# Designing a nanobody against a bacterial transposase

The target is a bacterial protein containing an IS116/IS110/IS902 transposase C-terminal domain, and the sequence here may be just one domain of it. The binding site covers a helix near the start of the chain, the loop that follows, and a stretch near the chain's end.

Target sequence: MANNHDPVSYALLQTIHGVGKILALIILYEIENIRRFASVQDFVSYSRLVKCAKESNGKKCGSGGSKIGNAHLKWAFSEAAVFFLNGNEPAKKYLDRLTKKHGKSKALSILAHKLGRAVYFMLKNKEAFDQNKFLNL

Starting nanobody (VHH): QVQLQESGGGLVQAGGSLRLSCVASGRLFNDGDPVWFRQAPGKERKFVAAINIPKIDDAESVKGRFTISRDNAKNTVHLQMNSLKPEDTAVYYCHSQGDNNNGFYWGKGTQVTVSS

Predicted complex (target, then binder):
């Protein structure tokens, strides 16, 4: 099983509120090896957590390749964002602030993207999730 | 309700050994439970060892010096720490993912201080 491949990463993922055994296995399976991503930007792009939402006259978004990304990772981080809120009042307050500024749908996408970034650094640095740091508390 | 209790920390000279324990109350440990982390002042909690892997060099900083084991009869997991170095000084925590919805638990931690 995936946890026999990388039980360190499997354990690390489960330090995120709302990420249990099943979701951690899904995320780990789709990541394979976090070191294959040279940067956090490569990882979140692969996970389809960002979109080149606007054309900036050939700027950074102009790479325009045929990169398909991983829809399973996008789904997994979207689910992680939803589960992160269950029984987690500080996270709900954070989401409420994002919702007031951006609307609910975009707020959830921002949370999923932030979780994706956190996962990249957690796995790369072998560090547990730090909710207070994540939510700026 | 499940609680985790770490014990066995203390002050030890470099080159020495300590044996930490993590005991769960309220339920038996699952496979892969608990996992050991440590936190030096001002740093993040870093992975140390998990029960389902030989812990040799899973955390490069502990490079084959730490061994994790389980005593199912006592619902206890141990972390044997040998050849201790001052950089091993930290609060050591155990972490367990609960068996139900999204529950998880940290212990309160046990201080390990390694003096030169």
């Amino acid at each position: 099983m995936a946890n026999n491949h990388d039980p360190v990463s499997y354990a690390l993922l489960q330090t995120i509120h709302g990420v249990g055994k099943i979701l951690a296995l899904i995320i780990l399976y789709e990541i394979e090896n976090i070191r294959r991503f040279a940067s956090v930007q490569d990882f979140v792009s692969y996970s389809r957590l960002v979109k080149c939402a606007k054309e900036s006259n050939g700027k950074k978004c102009g790479s325009g390749g045929s990169k398909i990304g991983n829809a399973h990772l996008k789904w997994a981080f979207s689910e992680a964002a939803v589960f992160f809120l269950n029984g987690n009042e500080p996270a709900k307050k954070y989401l409420d602030r994002l919702t007031k500024k951006h609307g609910k749908s975009k707020a959830l996408s921002i949370l999923a993207h932030k979780l994706g970034r956190a996962v990249y650094f957690m796995l790369k640095n072998k560090e547990a999730f730090d909710q207070n740091k994540f939510l700026n508390l | 309700q499940v609680q985790l209790q770490e014990s066995g920390g203390g002050l030890v000279q470099a080159g020495g050994s300590l044996r930490l324990s993590c005991v769960a109350s309220g339920r038996l440990f699952n496979d892969g439970d608990p996992v050991w982390f440590r936190q030096a002042p001002g740093k993040e909690r870093k992975f140390v060892a998990a029960i389902n892997i030989p812990k040799i060099d899973d955390a490069e900083s502990v490079k084959g010096r730490f061994t994790i084991s389980r005593d199912n009869a006592k619902n206890t997991v141990h972390l044997q720490m040998n050849s201790l170095k001052p950089e091993d000084t930290a609060v050591y925590y155990c972490h367990s993912q609960g068996d139900n919805n999204n529950g998880f638990y940290w212990g309160k931690g046990t201080q390990v201080t390694v003096s030169s």

Structures and outcomes alike are computed, and no effect on binding has been tested in the laboratory. Numbering is sequential along each chain and follows no antibody scheme.

At the start, nanobody framework residues Phe37, Phe47 and Trp106 cover target Val8, Leu12, Thr15 and Ala128, while the CDR loops touch target Pro7, Ala11, Gln14, Thr15 and His17. Each step edits the best nanobody so far, called the parent.

## Step 1: Ile53 to Arg, His95 to Leu, Gln97 to Glu

Problem: What follows from a positive charge in CDR2, with a leucine and a negative charge in CDR3?

Solution: The variant scores far below the parent. Ile53, His95 and Gln97 originally rest against target Pro7, Thr15 and Gln14, respectively. After the edits the nanobody cannot be placed reliably, and no single edit can be blamed.

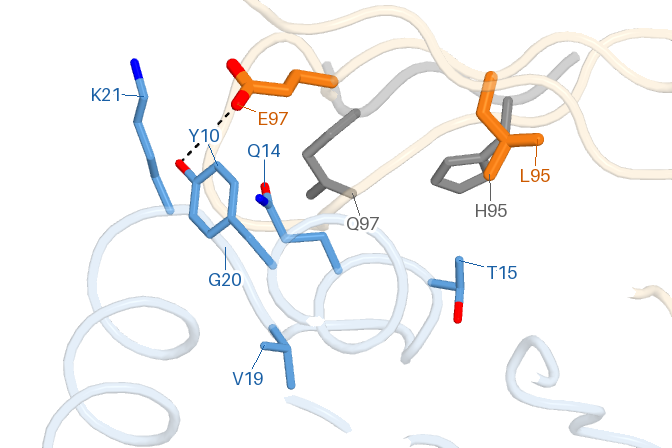
Gln97 to Glu and His95 to Leu near target Gln14 and Thr15, with old side chains gray, new ones orange and target residues blue. Here and below, any dashes link polar atoms that lie close in one sampled model; a bond that most other predictions lack is treated as absent in the text.

## Step 2: Asp58 to Tyr, Gln97 to Ile, Asp99 to Trp

Problem: How do more hydrophobic side chains fare at position 58 in CDR2 and positions 97 and 99 in CDR3?

Solution: The modelled interface deteriorates sharply. Of the original residues, only Gln97 steadily touches the target, at Gln14. The variant's binding position is too uncertain to show what the replacements do.

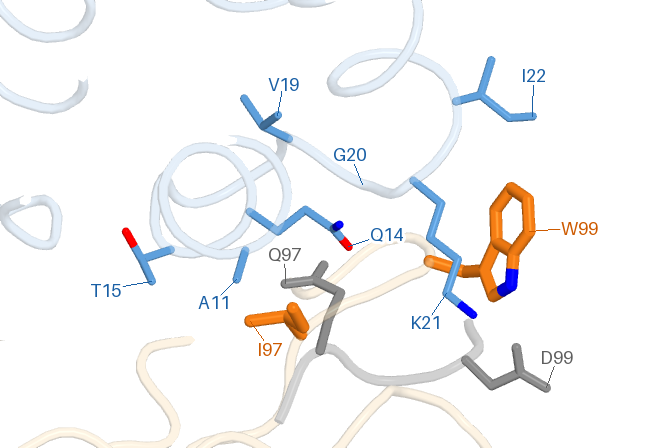
Gln97 to Ile and Asp99 to Trp, with target Gln14, Val19 and Lys21.

## Step 3: Asp58 to Asn

Problem: What happens when this CDR2 residue loses its charge but keeps its size?

Solution: The edit is expected to reduce affinity greatly. Asp58 has no lasting contact with the target, yet asparagine leaves the complex without a dependable arrangement. The contacts do not explain why.

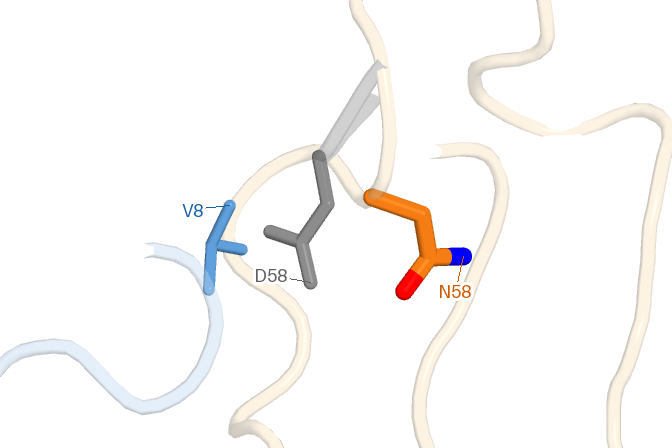
Asp58 to Asn near target Val8, with the variant overlaid on the parent's pose.

## Step 4: Asp58 to Tyr

Problem: How does an aromatic ring fare here as the only edit?

Solution: It scores far below the parent, again with no trustworthy placement. Since both a small amide and a large ring do poorly, the aspartate may help indirectly, through its charge or by supporting the nanobody's shape. The starting design remains the parent.

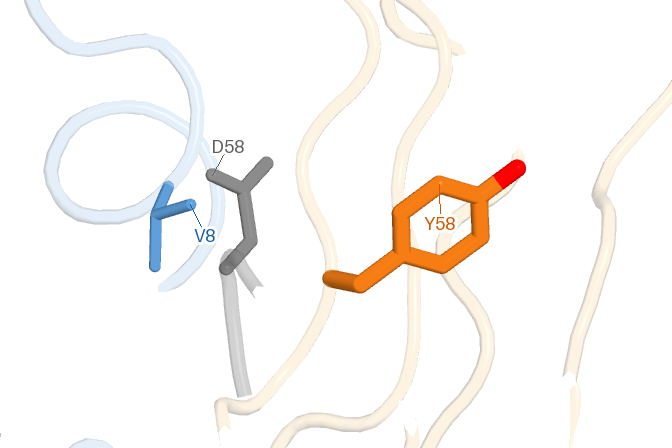
Asp58 to Tyr, shown with target Val8.

## Step 5: Phe104 to Thr

Problem: What is the effect of trading a CDR3 ring for a small, polar side chain?

Solution: The modelled interface improves, and the edit is kept. Phe104 lies against target His17, whereas Thr104 settles against target Thr15. The smaller residue may let CDR3 fit more comfortably at the end of the helix.

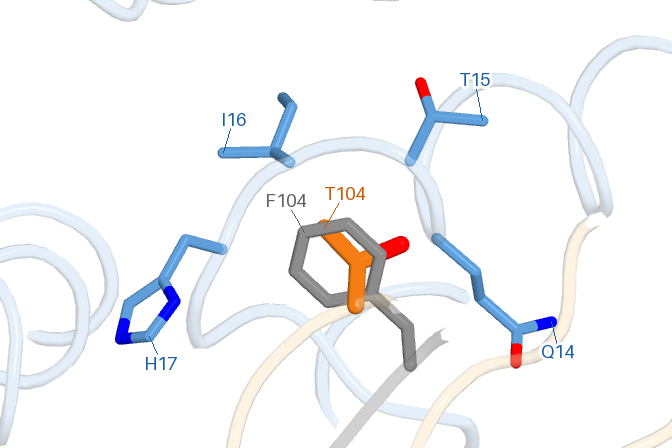
Phe104 to Thr beside target Thr15 and His17.

## Step 6: Asp33 to Ile

Problem: How does a branched hydrocarbon compare with an acid at this CDR1 position?

Solution: The variant scores below the parent and is set aside. Asp33 forms a salt bridge with target Lys21, while isoleucine leans on target Tyr10. In this parent, the nonpolar contact apparently does not repay the lost charge pair.

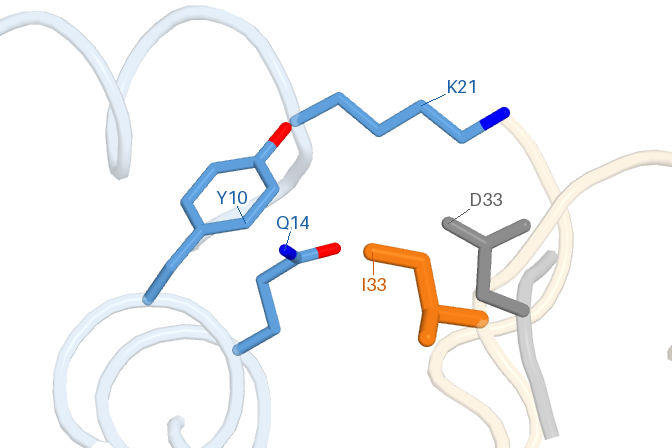
Asp33 to Ile, with target Tyr10, Gln14 and Lys21.

## Step 7: Asp31 to His, Val35 to Ile, Asp57 to Gly

Problem: What comes of removing acids from CDR1 and CDR2 while enlarging a CDR1 valine?

Solution: The combination is expected to reduce affinity and is dropped. The backbone of Asp31 hydrogen-bonds to target Lys21, which His31 only grazes. Ile35 meets target Ala11 as valine does, and Gly57 gives up a faint contact with target Lys126. The lost hydrogen bond is a plausible cause, though the edits are not separated.

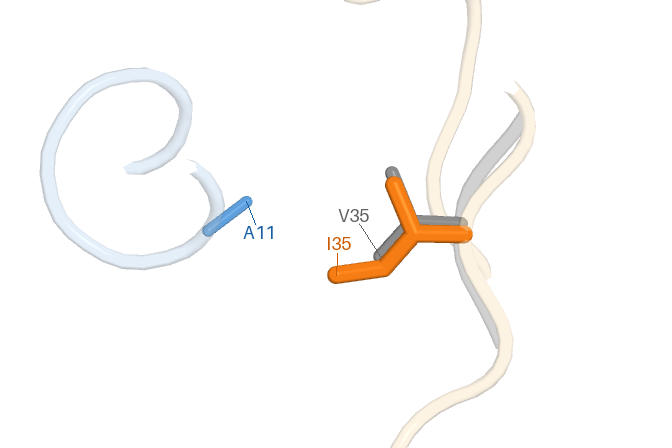
Val35 to Ile beside target Ala11.

## Step 8: Asp33 to Gly, Ile53 to Pro, Gln97 to Leu, Asn101 to Pro

Problem: How does the nanobody respond to glycine in CDR1, proline in CDR2, and leucine and proline in CDR3?

Solution: It scores far below the parent, which stays. In the parent, Asp33 pairs with target Lys21, Ile53 touches target Pro7, and Asn101 skims the target loop around Gly18. Gln97 lies against target Gln14 and hydrogen-bonds to the backbone of target Val19. The variant has no well-defined bound position, perhaps because polar groups are lost or because glycine and proline reshape the loops.

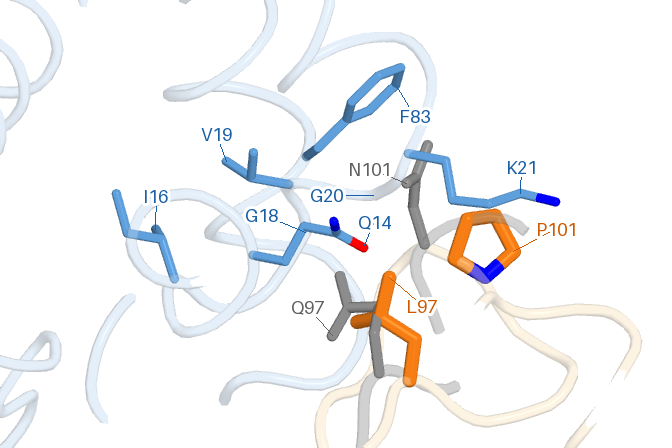
Gln97 to Leu and Asn101 to Pro, with target Gln14, Gly18, Val19 and Lys21.

## Step 9: Gly103 to Phe

Problem: What does a large ring do where CDR3 has no side chain?

Solution: The edit is expected to enhance affinity and joins the parent. Glycine hardly reaches target His17, but phenylalanine packs against it and extends to Asn86 and Gly87 on another target loop. Nearby, binder Asn102 gains contact with target Gly18 and Gly20, and Thr104 with target His17, although framework Phe37 loses target Leu12. The ring probably fills vacant space and steadies CDR3.

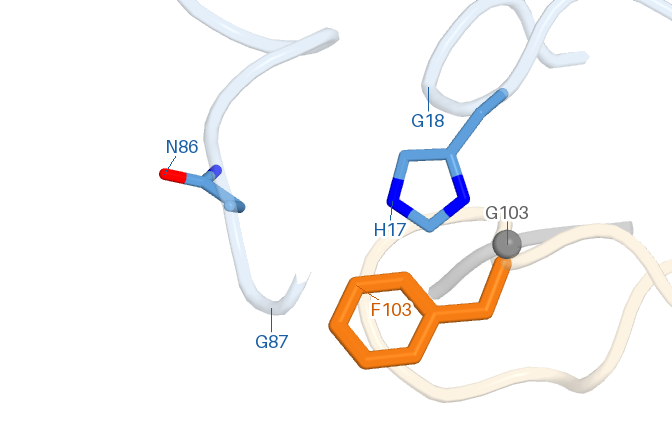
Gly103 to Phe, with target His17, Asn86 and Gly87.

## Step 10: Phe103 to Leu

Problem: How does an aliphatic side chain compare with the ring?

Solution: Leucine scores below the parent. It retains target His17 but loses Asn86 and Gly87, suggesting that the position needs reach or a flat face as well as hydrophobicity.

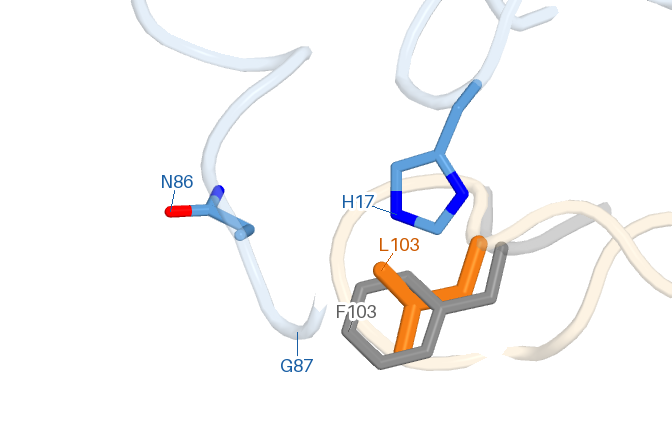
Phe103 to Leu near target His17, Asn86 and Gly87.

## Step 11: Phe103 to Pro

Problem: What if the same position takes a residue that stiffens the backbone?

Solution: The modelled interface deteriorates, so Phe103 stays. Proline only brushes target His17 and misses Asn86 and Gly87. Binder Asn102 also loses target Gly20, and Thr104 loses target His17, consistent with the aromatic ring supporting its neighbours.

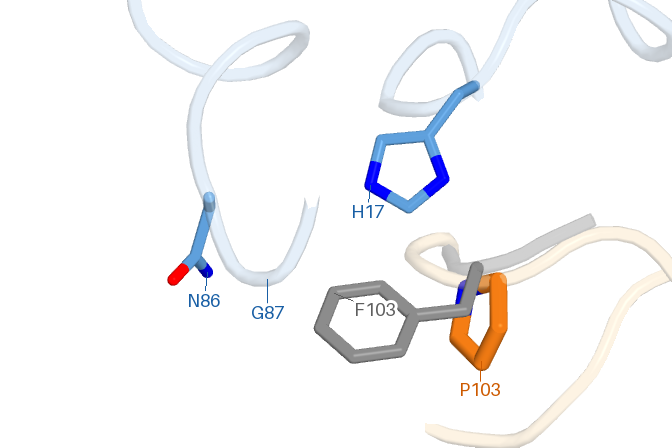
Phe103 to Pro, shown with target His17, Asn86 and Gly87.

## Step 12: Asp31 to Thr, Asp33 to Leu, Gln97 to Asn

Problem: What results from replacing two CDR1 acids and shortening a CDR3 amide?

Solution: The variant scores above the parent, and all three edits carry forward. Asp31 scarcely touches target Lys21 in this parent, whereas Thr31 makes a backbone hydrogen bond to it. Asp33 no longer holds the salt bridge seen in step 6, so Leu33 may gain its contact with target Ala11 at little cost. Asn97 hydrogen-bonds to target Gln14, replacing glutamine's packing there and its bonds to the backbone of target Gln14 and Val19.

The framework shifts too. Phe37 regains target Leu12, Phe47 exchanges contact with target Ala11 for a backbone hydrogen bond with target Lys126, and Trp106 leaves target Thr15. The gain cannot be assigned to one edit.

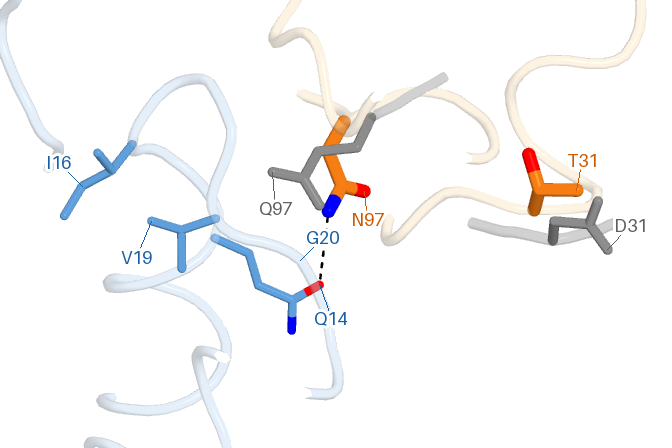
Gln97 to Asn and Asp31 to Thr, with target Gln14, Val19 and Gly20.

## Step 13: Lys55 to Arg, Ile56 to Thr, Asp57 to Thr, Gly98 to Asp

Problem: How does a rewritten stretch of CDR2 fare alongside a new acid in CDR3?

Solution: The modelled interface improves, making this the new parent. None of the four original residues holds a steady target contact. Now Thr57 rests on target Pro7, taking over from binder Ile53, Arg55 grazes target Asn4, and Leu33 additionally reaches target Tyr10. Thr56 and Asp98 find no lasting partner. Together, the edits may seat the nanobody better along the helix.

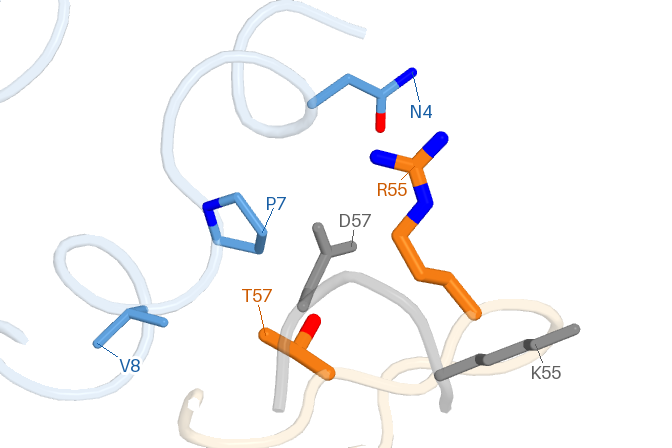
Asp57 to Thr and Lys55 to Arg near target Asn4, Pro7 and Val8.

## Step 14: Arg55 to Glu, Asn101 to Thr, Phe103 to Tyr, Thr104 to Asn

Problem: What does a CDR2 charge reversal do together with three polar replacements in CDR3?

Solution: The set is expected to reduce affinity and is not kept. Positions 55 and 101 lose their light contacts with target Asn4 and Gly18. Tyr103 holds target His17 and Asn86 but not Gly87, and Asn104 holds target Thr15 but not His17. Binder Leu33 also slips off target Tyr10. Several small losses may add up.

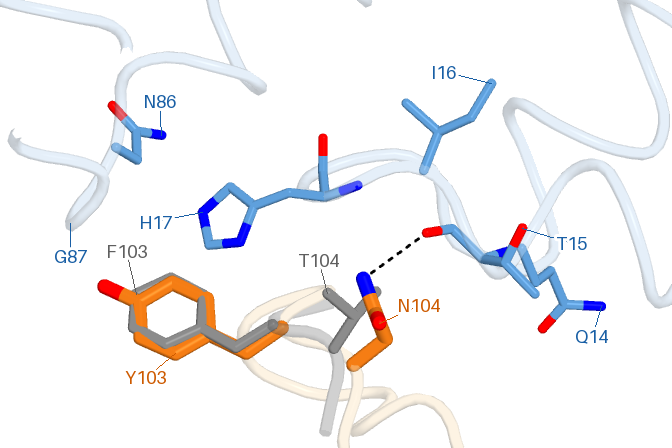
Thr104 to Asn and Phe103 to Tyr, with target Thr15, His17, Asn86 and Gly87.

## Step 15: Phe103 to Tyr

Problem: What does adding a hydroxyl to this CDR3 ring do by itself?

Solution: The variant scores about level with the parent, which keeps Phe103. Tyrosine retains target His17 and Asn86, and losing Gly87 seems to matter little. The decline in step 14 therefore probably involves the other edits.

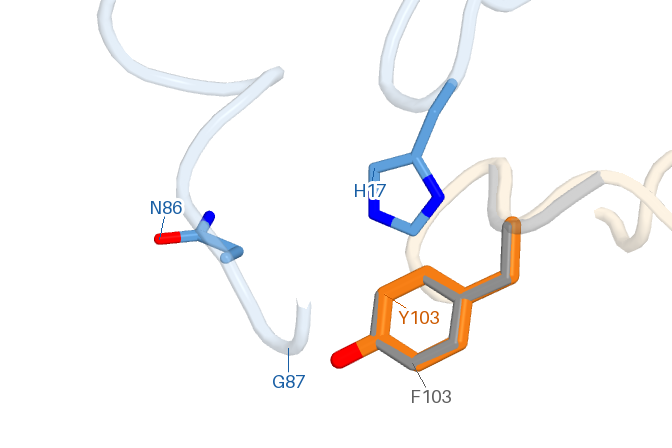
Phe103 to Tyr beside target His17, Asn86 and Gly87.

## Step 16: Asn102 to Asp

Problem: How does an acid compare with a similarly shaped amide in CDR3?

Solution: The modelled interface deteriorates, and Asn102 stays. Both residues lie against target Gly18 and share a backbone hydrogen bond with it, but aspartate loses target Val19 and Gly20. A charged group may be harder to draw out of water and onto this uncharged stretch.

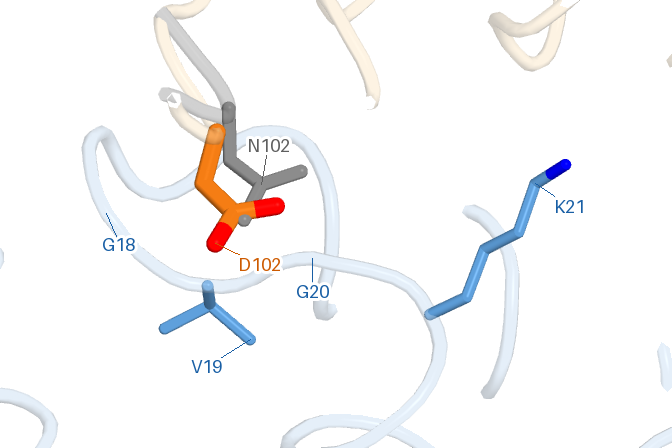
Asn102 to Asp, with target Gly18, Val19, Gly20 and Lys21.

## Step 17: Thr31 to Ser

Problem: What happens when this CDR1 residue loses a methyl group?

Solution: Predicted affinity is essentially unchanged, and the parent keeps Thr31. Either residue hydrogen-bonds to target Lys21 through its backbone, which likely explains why the methyl matters so little.

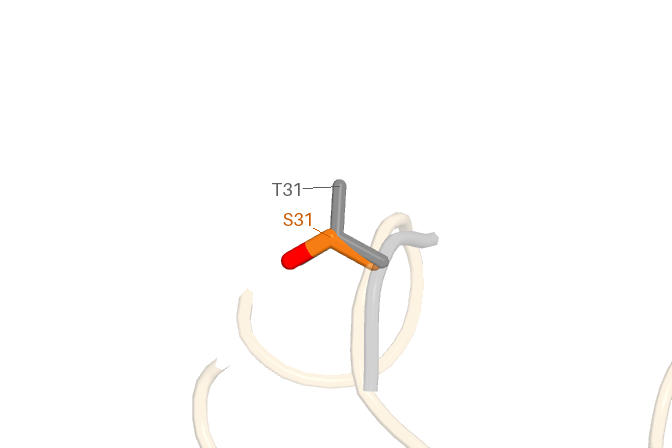
Thr31 to Ser, with no target residue close enough to be drawn.

## Step 18: Asn97 to Ala, Phe103 to Arg, Thr104 to Ala

Problem: How does CDR3 fare with two alanines and a long, positive side chain?

Solution: The variant scores below the parent. Ala97 loses the hydrogen bond to target Gln14, Arg103 keeps only target His17, and Ala104 keeps only target Thr15. Binder Asn102 also loses target Val19. New contacts from Val35 to target Ala11 and from Trp106 to target Thr15 apparently do not compensate, though each edit's share is unknown.

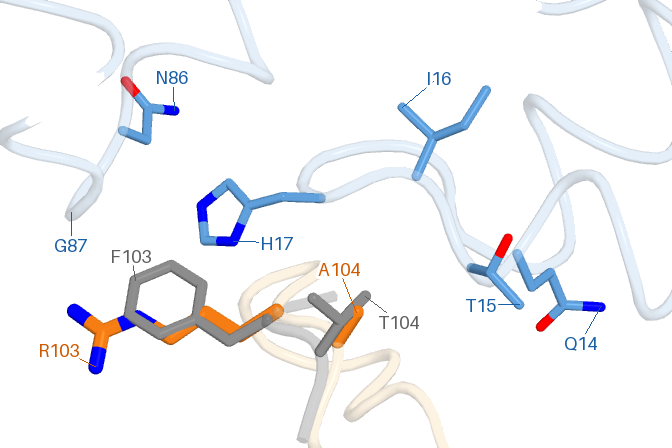
Phe103 to Arg and Thr104 to Ala near target Thr15, His17, Asn86 and Gly87.

## The final design

The best design is the one from step 13, which also carries the edits of steps 5, 9 and 12. It scores far above the start, and its interface is predicted with confidence.

Final nanobody: QVQLQESGGGLVQAGGSLRLSCVASGRLFNTGLPVWFRQAPGKERKFVAAINIPRTTDAESVKGRFTISRDNAKNTVHLQMNSLKPEDTAVYYCHSNDDNNNFTYWGKGTQVTVSS

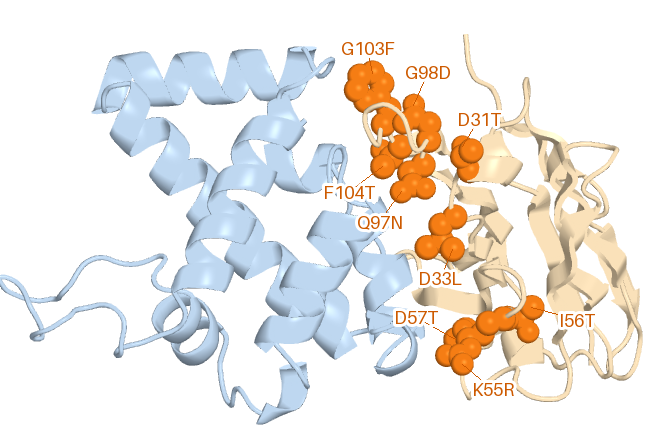
The whole final complex, with the target pale blue, the nanobody pale orange and side chains that differ from the start as orange spheres.

## What this target wants from a binder

The predictions favor a CDR3 that follows the target's helix into the adjoining loop. Single edits give the clearest evidence: an aromatic residue at binder position 103 spanning target His17 and Asn86, neutral asparagine at 102 along target Gly18 to Gly20, and compact threonine over phenylalanine at 104, beside target Thr15.

With support only from grouped edits, they also favor a hydrogen-bonding amide at 97 facing target Gln14, leucine at 33 against target Tyr10 and Ala11, and threonine at 57 on target Pro7. Position 31 works through its backbone and accepts threonine or serine.

The unedited framework supplies much of the remaining modelled interface. Aromatic Phe37, Phe47 and Trp106 provide packing, Arg45 through Phe47 hydrogen-bond to the target backbone between Asn125 and Ala128, and Glu44 pairs with target Lys133, despite lying near the target's acidic Glu127 and Asp130.

The predictions argue against leucine or proline at 103, aspartate at 102, and isoleucine at 33 where it displaces a salt bridge. They also favor leaving Asp58 alone: it has no steady target contact, yet both replacements score far below the parent.